Target, HTH hxlR-type domain-containing protein: MDDCLPSYTPLEDTGFGYTLSLINGKYKMIIMYWLYGKTVMRFNEMQRCIGNISFRTLSNTLKELERDGLIIRKEYPQIPPKVEYRLSERGQSLIPLLDMMCEWGEQNKPS

Starting nanobody binder, numbered sequentially along its chain: DVQLVESGGGLVQPGGSLRLSCAASGFIDSLLAMGWFRQAPGKEREFIGAIYLEIGITFYAVSEKGRFTISRDNSKNTLYLQMNSLRPEDTAVYYCAAKERGRPFGRRYDYWGQGTLVTVSS

Here is the predicted structure of the unmutated complex.
């Protein structure tokens, strides 16, 4: 028999699968960790800090994070306009997970 | 420009309880998280748990779940570690640590206290 299938819960409906759906991808966790460290960042600052990320990719990734409620985009009505990003409370609740990834990586990465 | 001072360590019998304090001073408005670590003789420093200051959530190492509780006072200048059901293997120097706002990758904590000794012995 096929032991690879959950008896009653598809992967996407599990807690692991749900969490993966929120943070999967090359840049989502990187963006969240930068926002954790800096608290508030503007678009161009994020692009510089991450490096090697296109405007389109950063823009699209931020839209996905905002849609999923992990970041908050705030636009200030001034000239020129100012747009800032920060983690939501939900986004901040994921930071312990990222810290554990960092800890494991530091202990296991090659010298 | 942030100082952390632990207190409350001492000698306690197995099965006993102890509450450690960590007083934070200096430019504490920049702190993102505070945590507790311990180091037993001849062992590596071990993470116990942390509190993430903006939203107040706590996170514990799996091995310490249920016996240790992290809290802070209303002023947010003092972090506590309540330790219950203490065992001889809990004997260690206990350290308070804090993460400052800034670059996230690299060192998990930027400031460390000098530690307070907890000895669990008959």
């Amino acid at each position: 028999m096929d032991d690879c299938l959950p008896s009653y819960t598809p992967l996407e409906d599990t807690g692991f699968g749900y969490t993966l759906s929120l943070i999967n991808g090359k840049y989502k966790m990187i963006i969240m960790y930068w926002l954790y460290g800096k608290t508030v960042m503007r678009f161009n600052e994020m692009q510089r800090c991450i490096g090697n990320i296109s405007f389109r990719t950063l823009s699209n990734t931020l839209k996905e994070l905002e849609r999923d409620g992990l970041i908050i985009r705030k636009e200030y009505p001034q000239i020129p306009p100012k747009v800032e990003y920060r983690l939501s409370e939900r986004g901040q609740s994921l930071i312990p997970l990222l810290d554990m990834m960092c800890e494991w990586g530091e202990q296991n990465k090659p010298s | 420009d942030v100082q952390l001072v632990e207190s409350g360590g001492g000698l306690v019998q197995p099965g006993g309880s102890l509450r450690l304090s960590c007083a934070a001073s200096g430019f504490i408005d920049s702190l993102l998280a505070m945590g507790w670590f311990r180091q037993a003789p001849g062992k590596e420093r071990e993470f116990i748990g942390a509190i993430y200051l903006e939203i107040g959530i706590t996170f514990y190492a799996v091995s310490e779940k249920g016996r240790f509780t992290i809290s802070r006072d209303n002023s947010k200048n003092t972090l506590y570690l309540q330790m219950n059901s203490l065992r001889p293997e809990d004997t260690a120097v206990y350290y308070c640590a804090a993460k400052e706002r800034g670059r996230p990758f690299g060192r998990r904590y930027d400031y460390w206290g000098q530690g307070t000794l907890v000895t669990v012995s008959s």

All structures and binding outcomes here are computational predictions, not measurements.

## Round 1: L32I

The substitution L32I tightens the binder's predicted hold on the target and is carried forward. In CDR1, isoleucine rests against target Y36 and G37 just as leucine does. Its different branching may fit better, but the contacts alone do not explain the gain.

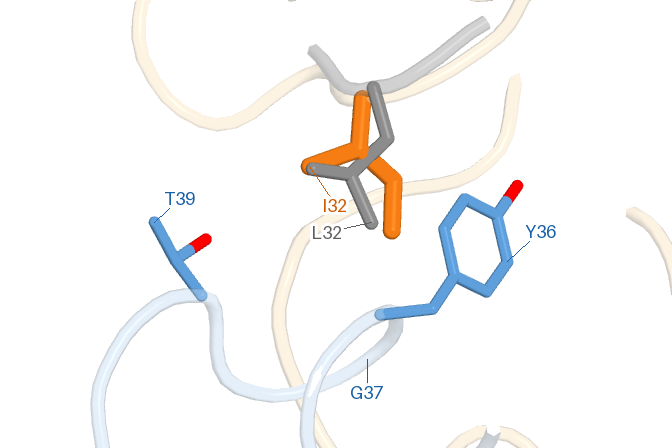
L32I beside target Y36, G37 and T39, with the old side chain gray, the new one orange and target residues blue. Each close-up shows one of several predicted models, with close polar atoms joined by dashes; a bond that most other predictions lack is treated as absent in the text.

## Round 2: F105L

With F105L, the binder is predicted to bind far more loosely, so F105 stays. Leucine at this CDR3 position still meets target Y33 and W34, but binder R103 loses W34, P104 loses Y33 and I55 loses E89. The phenyl ring probably fills this aromatic patch better and supports the neighboring loop residues.

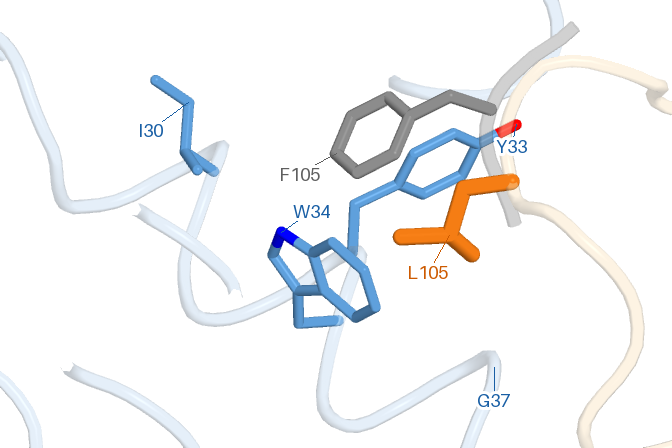
F105L near target I30, Y33 and W34.

## Round 3: P104L

Modeling of P104L indicates severely impaired binding, and proline is kept. In CDR3, it lies against target Y33, W34 and G37, whereas the leucine variant cannot be placed reliably. Proline's compact ring may both fit this surface and hold the loop in shape.

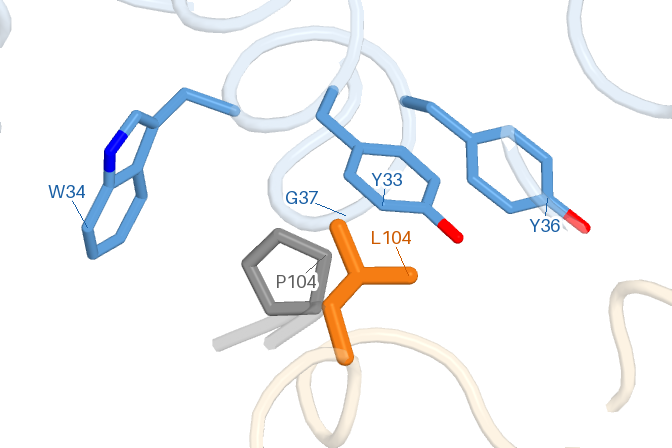
P104L overlaid on the earlier design's pose, near target Y33, W34 and G37.

## Round 4: Y52I+E54D

For Y52I+E54D, predicted affinity falls below that of the best design so far, and the pair is dropped. In CDR2, I52 keeps target I95 and P96 but loses the tyrosine's contact with Y36 and hydrogen bond to D99. The shorter D54 still hydrogen-bonds to target Q92 but lacks the salt bridge to R86. Reduced reach at either position could be responsible.

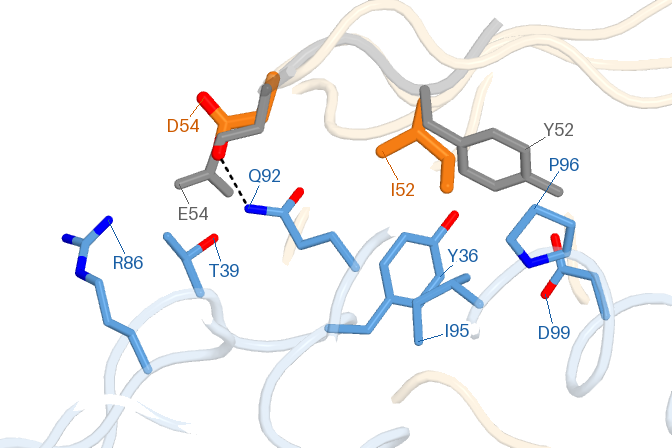
Y52I+E54D among target Y36, R86, Q92, I95, P96 and D99.

## Round 5: G106N

The modeled complex suggests that G106N greatly loosens binding, so glycine remains. This CDR3 residue only grazes target C102 and E106, and asparagine grazes C102 alone. Elsewhere, binder I32 loses target G37, I57 loses P96 and E54 loses its hydrogen bond to Q92. These scattered losses suggest that glycine permits a loop shape that seats the whole binder.

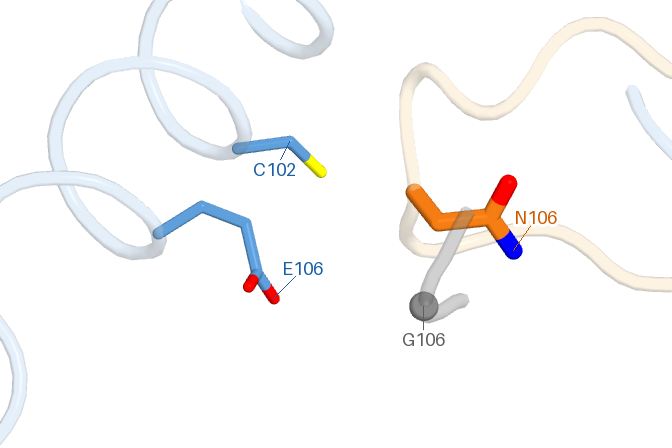
G106N beside target C102 and E106.

## Round 6: I28T+L31I

Following I28T+L31I, the complex shows much weaker predicted binding, and neither substitution is kept. Neither CDR1 position touches the target consistently, before or after, and the only contact lost is between binder I57 and target P96. An indirect effect on loop shape is possible, but the contacts do not explain so large a decline.

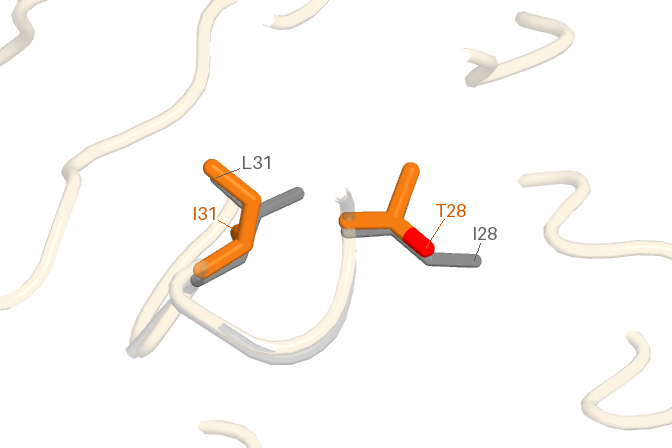
I28T+L31I, with no target residue close enough to be drawn.

## Round 7: E54P+F105P

The change E54P+F105P leaves the binder's predicted hold far looser and is discarded. No dependable bound arrangement emerges. Proline cannot supply the charge that E54 in CDR2 offers target R86, or the aromatic face that F105 in CDR3 offers target Y33 and W34. It may also distort either loop.

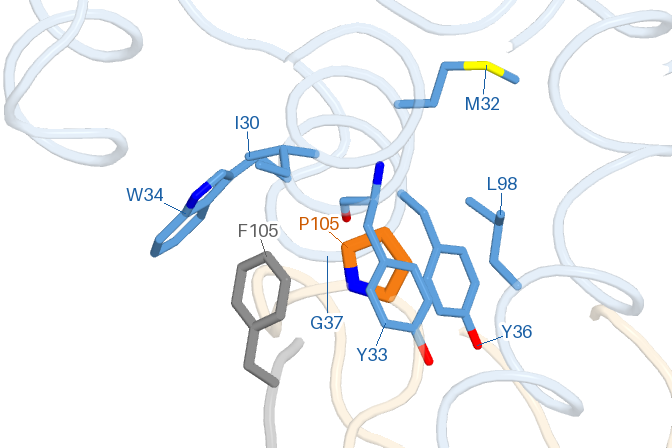
F105P overlaid on the earlier design's pose, near target I30, Y33 and W34.

## Round 8: G102F

Once G102F is introduced, the binder is expected to bind much more loosely, so G102 is retained. This CDR3 glycine forms a backbone-to-backbone hydrogen bond with target G37. The variant's position on the target is uncertain, plausibly because such a close approach needs glycine's small size or backbone freedom.

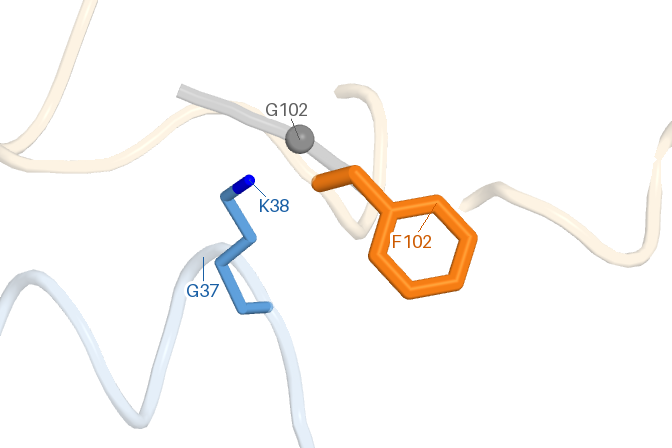
G102F overlaid on the earlier design's pose, beside target G37 and K38.

## Round 9: R101S+P104G

The model's result for R101S+P104G is impaired binding, and the pair is set aside. In CDR3, S101 keeps the hydrogen bond to target T39 but loses arginine's packing against K38. G104 only brushes target W34 and G37 and no longer reaches Y33, while binder R103 also loses target W34. The smaller residues probably cover too little surface, though their effects cannot be separated.

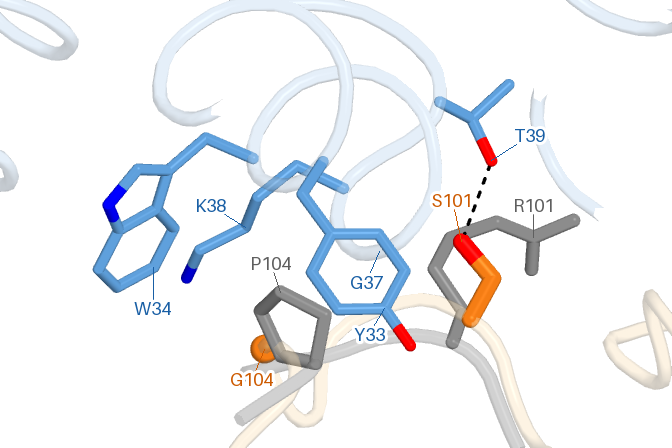
R101S+P104G near target Y33, W34, G37, K38 and T39.

## Round 10: F105L+G106V

With F105L+G106V, computed affinity is greatly diminished, and the best design so far stands. The variant has no reliable placement, so it is unclear whether CDR3 still covers target Y33 and W34. F105L is already unfavorable alone, and valine may restrict the loop at binder position 106, as asparagine appears to.

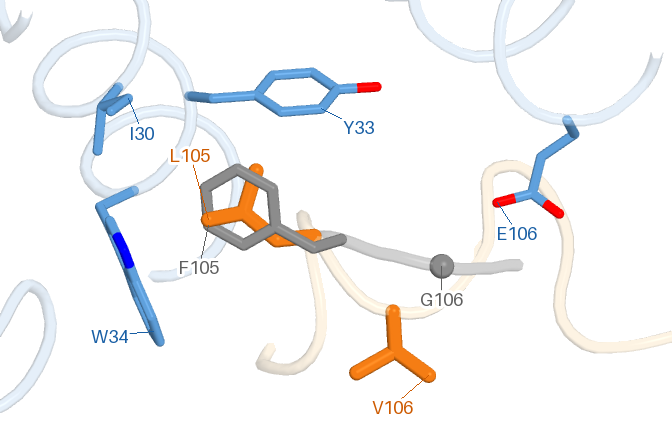
F105L+G106V near target I30, Y33, W34 and E106.

## Round 11: Y52R+G106N

Modeling suggests that Y52R+G106N loosens binding sharply, and neither substitution is adopted. In CDR2, R52 keeps target Y36 and hydrogen-bonds to Q92, including its backbone, but gives up the tyrosine's contacts with I95, P96 and D99. Binder E54 loses target Q92, and N106 in CDR3 only skims target E106. Arginine may suit the nonpolar patch poorly, but G106N alone is also strongly unfavorable.

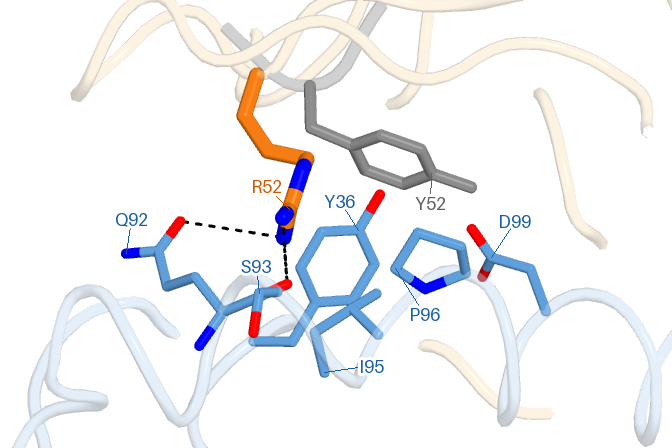
Y52R among target Y36, Q92, I95, P96 and D99.

## Round 12: I32R+R108N

After I32R+R108N, predicted binding is severely impaired, and the pair is rejected. The model gives no trustworthy bound structure. R32 brings a long, charged side chain to the CDR1 site facing target Y36 and G37. In CDR3, N108 lacks the reach and charge with which arginine engages target D99 and E103. Either change could contribute.

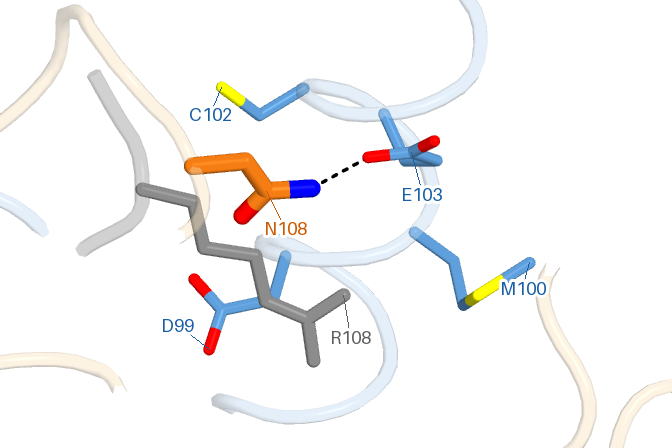
R108N near target D99, M100, C102 and E103.

## Round 13: R103L+P104Y

The predicted effect of R103L+P104Y is a far looser hold, so both original residues stay. In CDR3, R103 leans on target W34, and P104 on Y33, W34 and G37. The variant cannot be positioned with confidence. This resembles P104L and is consistent with a need for compact proline, although R103L may add to the loss.

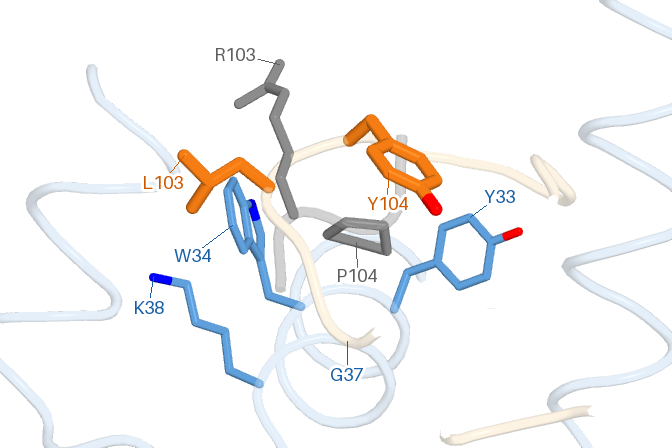
R103L+P104Y overlaid on the earlier design's pose, near target Y33, W34, G37 and K38.

## Round 14: I57N+R108L

With I57N+R108L in place, the binder is predicted to bind more tightly, and both substitutions join L32I in the best design so far. In CDR3, L108 gives up arginine's salt bridges to target D99 and E103, and instead packs against D99, C102 and E103. In CDR2, isoleucine's packing on target S93 and P96 gives way to asparagine's light contact with Q92, S93 and P96.

Exposed salt bridges often contribute little because water competes for the charges, so nonpolar packing may serve better here. Neither substitution is tested alone, however.

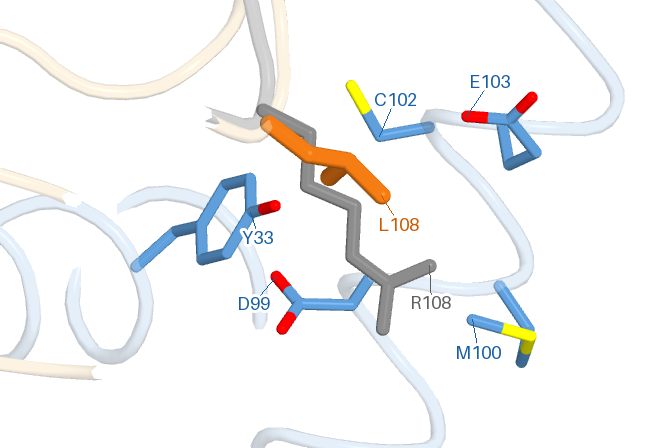
R108L near target D99, C102 and E103.

## Round 15: I32Y+R101H

For I32Y+R101H, the model returns much poorer binding, and the pair is dropped. How the variant would sit on the target is unresolved. Tyrosine may be too bulky where I32 in CDR1 meets target Y36 and G37. Histidine may not reproduce the way R101 in CDR3 lies along target K38 while hydrogen-bonding to T39.

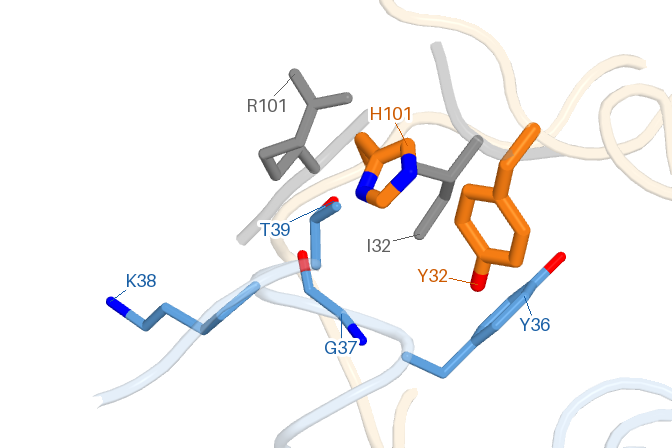
I32Y+R101H beside target Y36, G37, K38 and T39.

## Round 16: A33I+G102H

A33I+G102H has far lower predicted affinity than the best design so far and is not kept. In CDR1, A33 makes only glancing contact with target Y36, while G102 in CDR3 hydrogen-bonds to the backbone of target G37. As with G102F, no convincing complex emerges. Loss of glycine is a likely cause, though the larger I33 may also crowd the site.

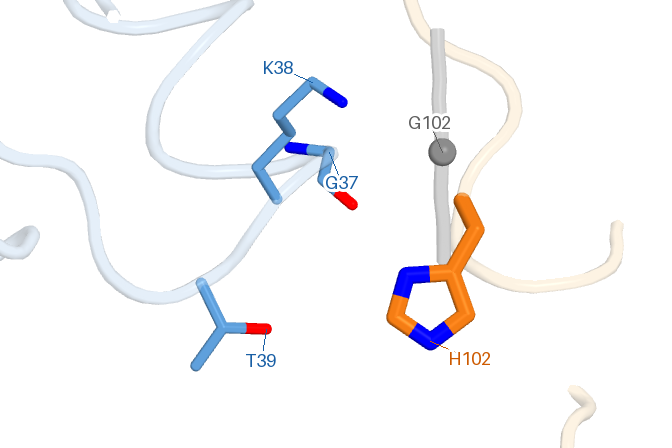
G102H beside target G37, K38 and T39.

## Round 17: E54Y+I55Y

The modeled complex indicates that E54Y+I55Y tightens binding, and both CDR2 substitutions are carried forward. Y54 replaces the salt bridge to target R86 with a hydrogen bond and packs against T39 and R86. Y55 keeps isoleucine's contacts with target E89 and Q92, adds S88, and hydrogen-bonds to the backbone of L87 and E89. Nearby, binder N57 gains a hydrogen bond to target Q92.

Tyrosine's broad ring and polar hydroxyl appear to suit this polar surface, although the gain belongs to the pair.

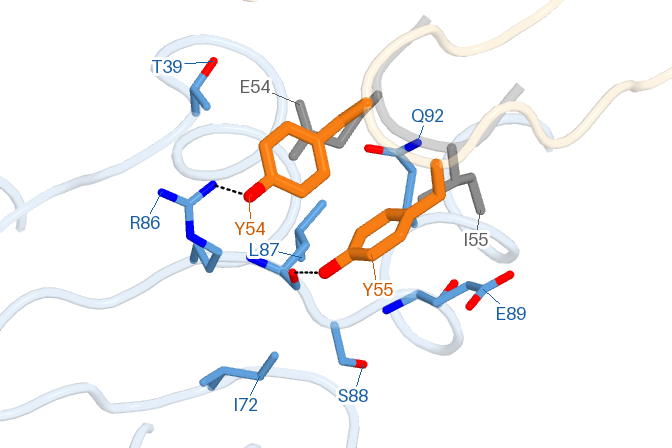
E54Y+I55Y among target T39, R86, L87, S88, E89 and Q92.

## Round 18: R103W+L108M

Following R103W+L108M, the complex shows roughly unchanged predicted binding, and the best design so far is retained. In CDR3, W103 rests on target W34 as arginine does. M108 keeps target D99 and exchanges C102 for M100 and E103, while binder F47 replaces F59 against target M100. Both positions may tolerate these alternatives, or opposing effects may cancel.

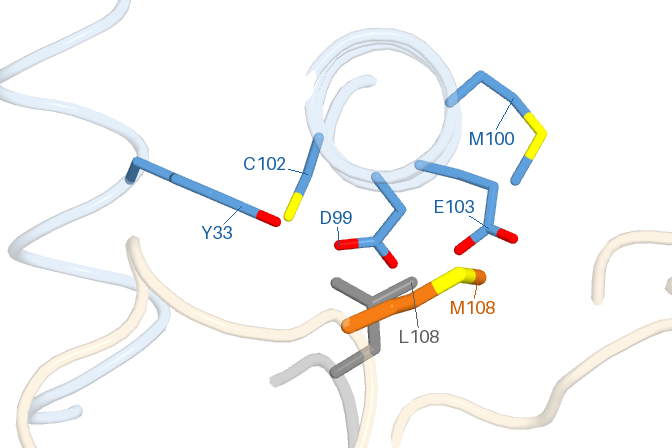
L108M near target D99, M100, C102 and E103.

## Final design and target preferences

The best design overall carries L32I+E54Y+I55Y+I57N+R108L. Its interface is modeled with confidence, and its predicted binding is far better than that of the starting nanobody.

Final sequence: DVQLVESGGGLVQPGGSLRLSCAASGFIDSLIAMGWFRQAPGKEREFIGAIYLYYGNTFYAVSEKGRFTISRDNSKNTLYLQMNSLRPEDTAVYYCAAKERGRPFGRLYDYWGQGTLVTVSS

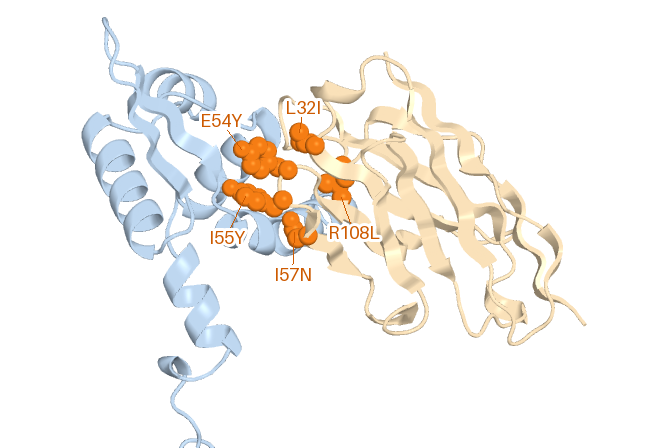
The final complex, with the target pale blue, the binder pale orange and side chains that differ from the start as orange spheres.

The predictions favor a closely fitted CDR3 over target Y33, W34 and G37: glycine at binder position 102 for the backbone hydrogen bond, proline at 104 and phenylalanine at 105 for packing, and glycine at 106, probably for loop shape. Beside these, they favor isoleucine at 32 against target Y36 and G37, and retain arginine at 101 along target K38.

In CDR2, they favor tyrosine at 52 across target Y36, I95, P96 and D99, and tyrosines at 54 and 55 that combine packing with hydrogen bonds along target R86 to E89. Binder F59, never varied, covers target P96 and M100. With asparagine at 57, position 108 can be nonpolar despite facing acidic target residues.

The predictions disfavor replacing binder G102, P104, F105 or G106. On the weaker evidence of paired substitutions, they also argue against arginine or tyrosine at 32, shorter side chains at 52 and 54, and treating CDR1 positions 28 and 31 as free to vary because they lack steady target contacts.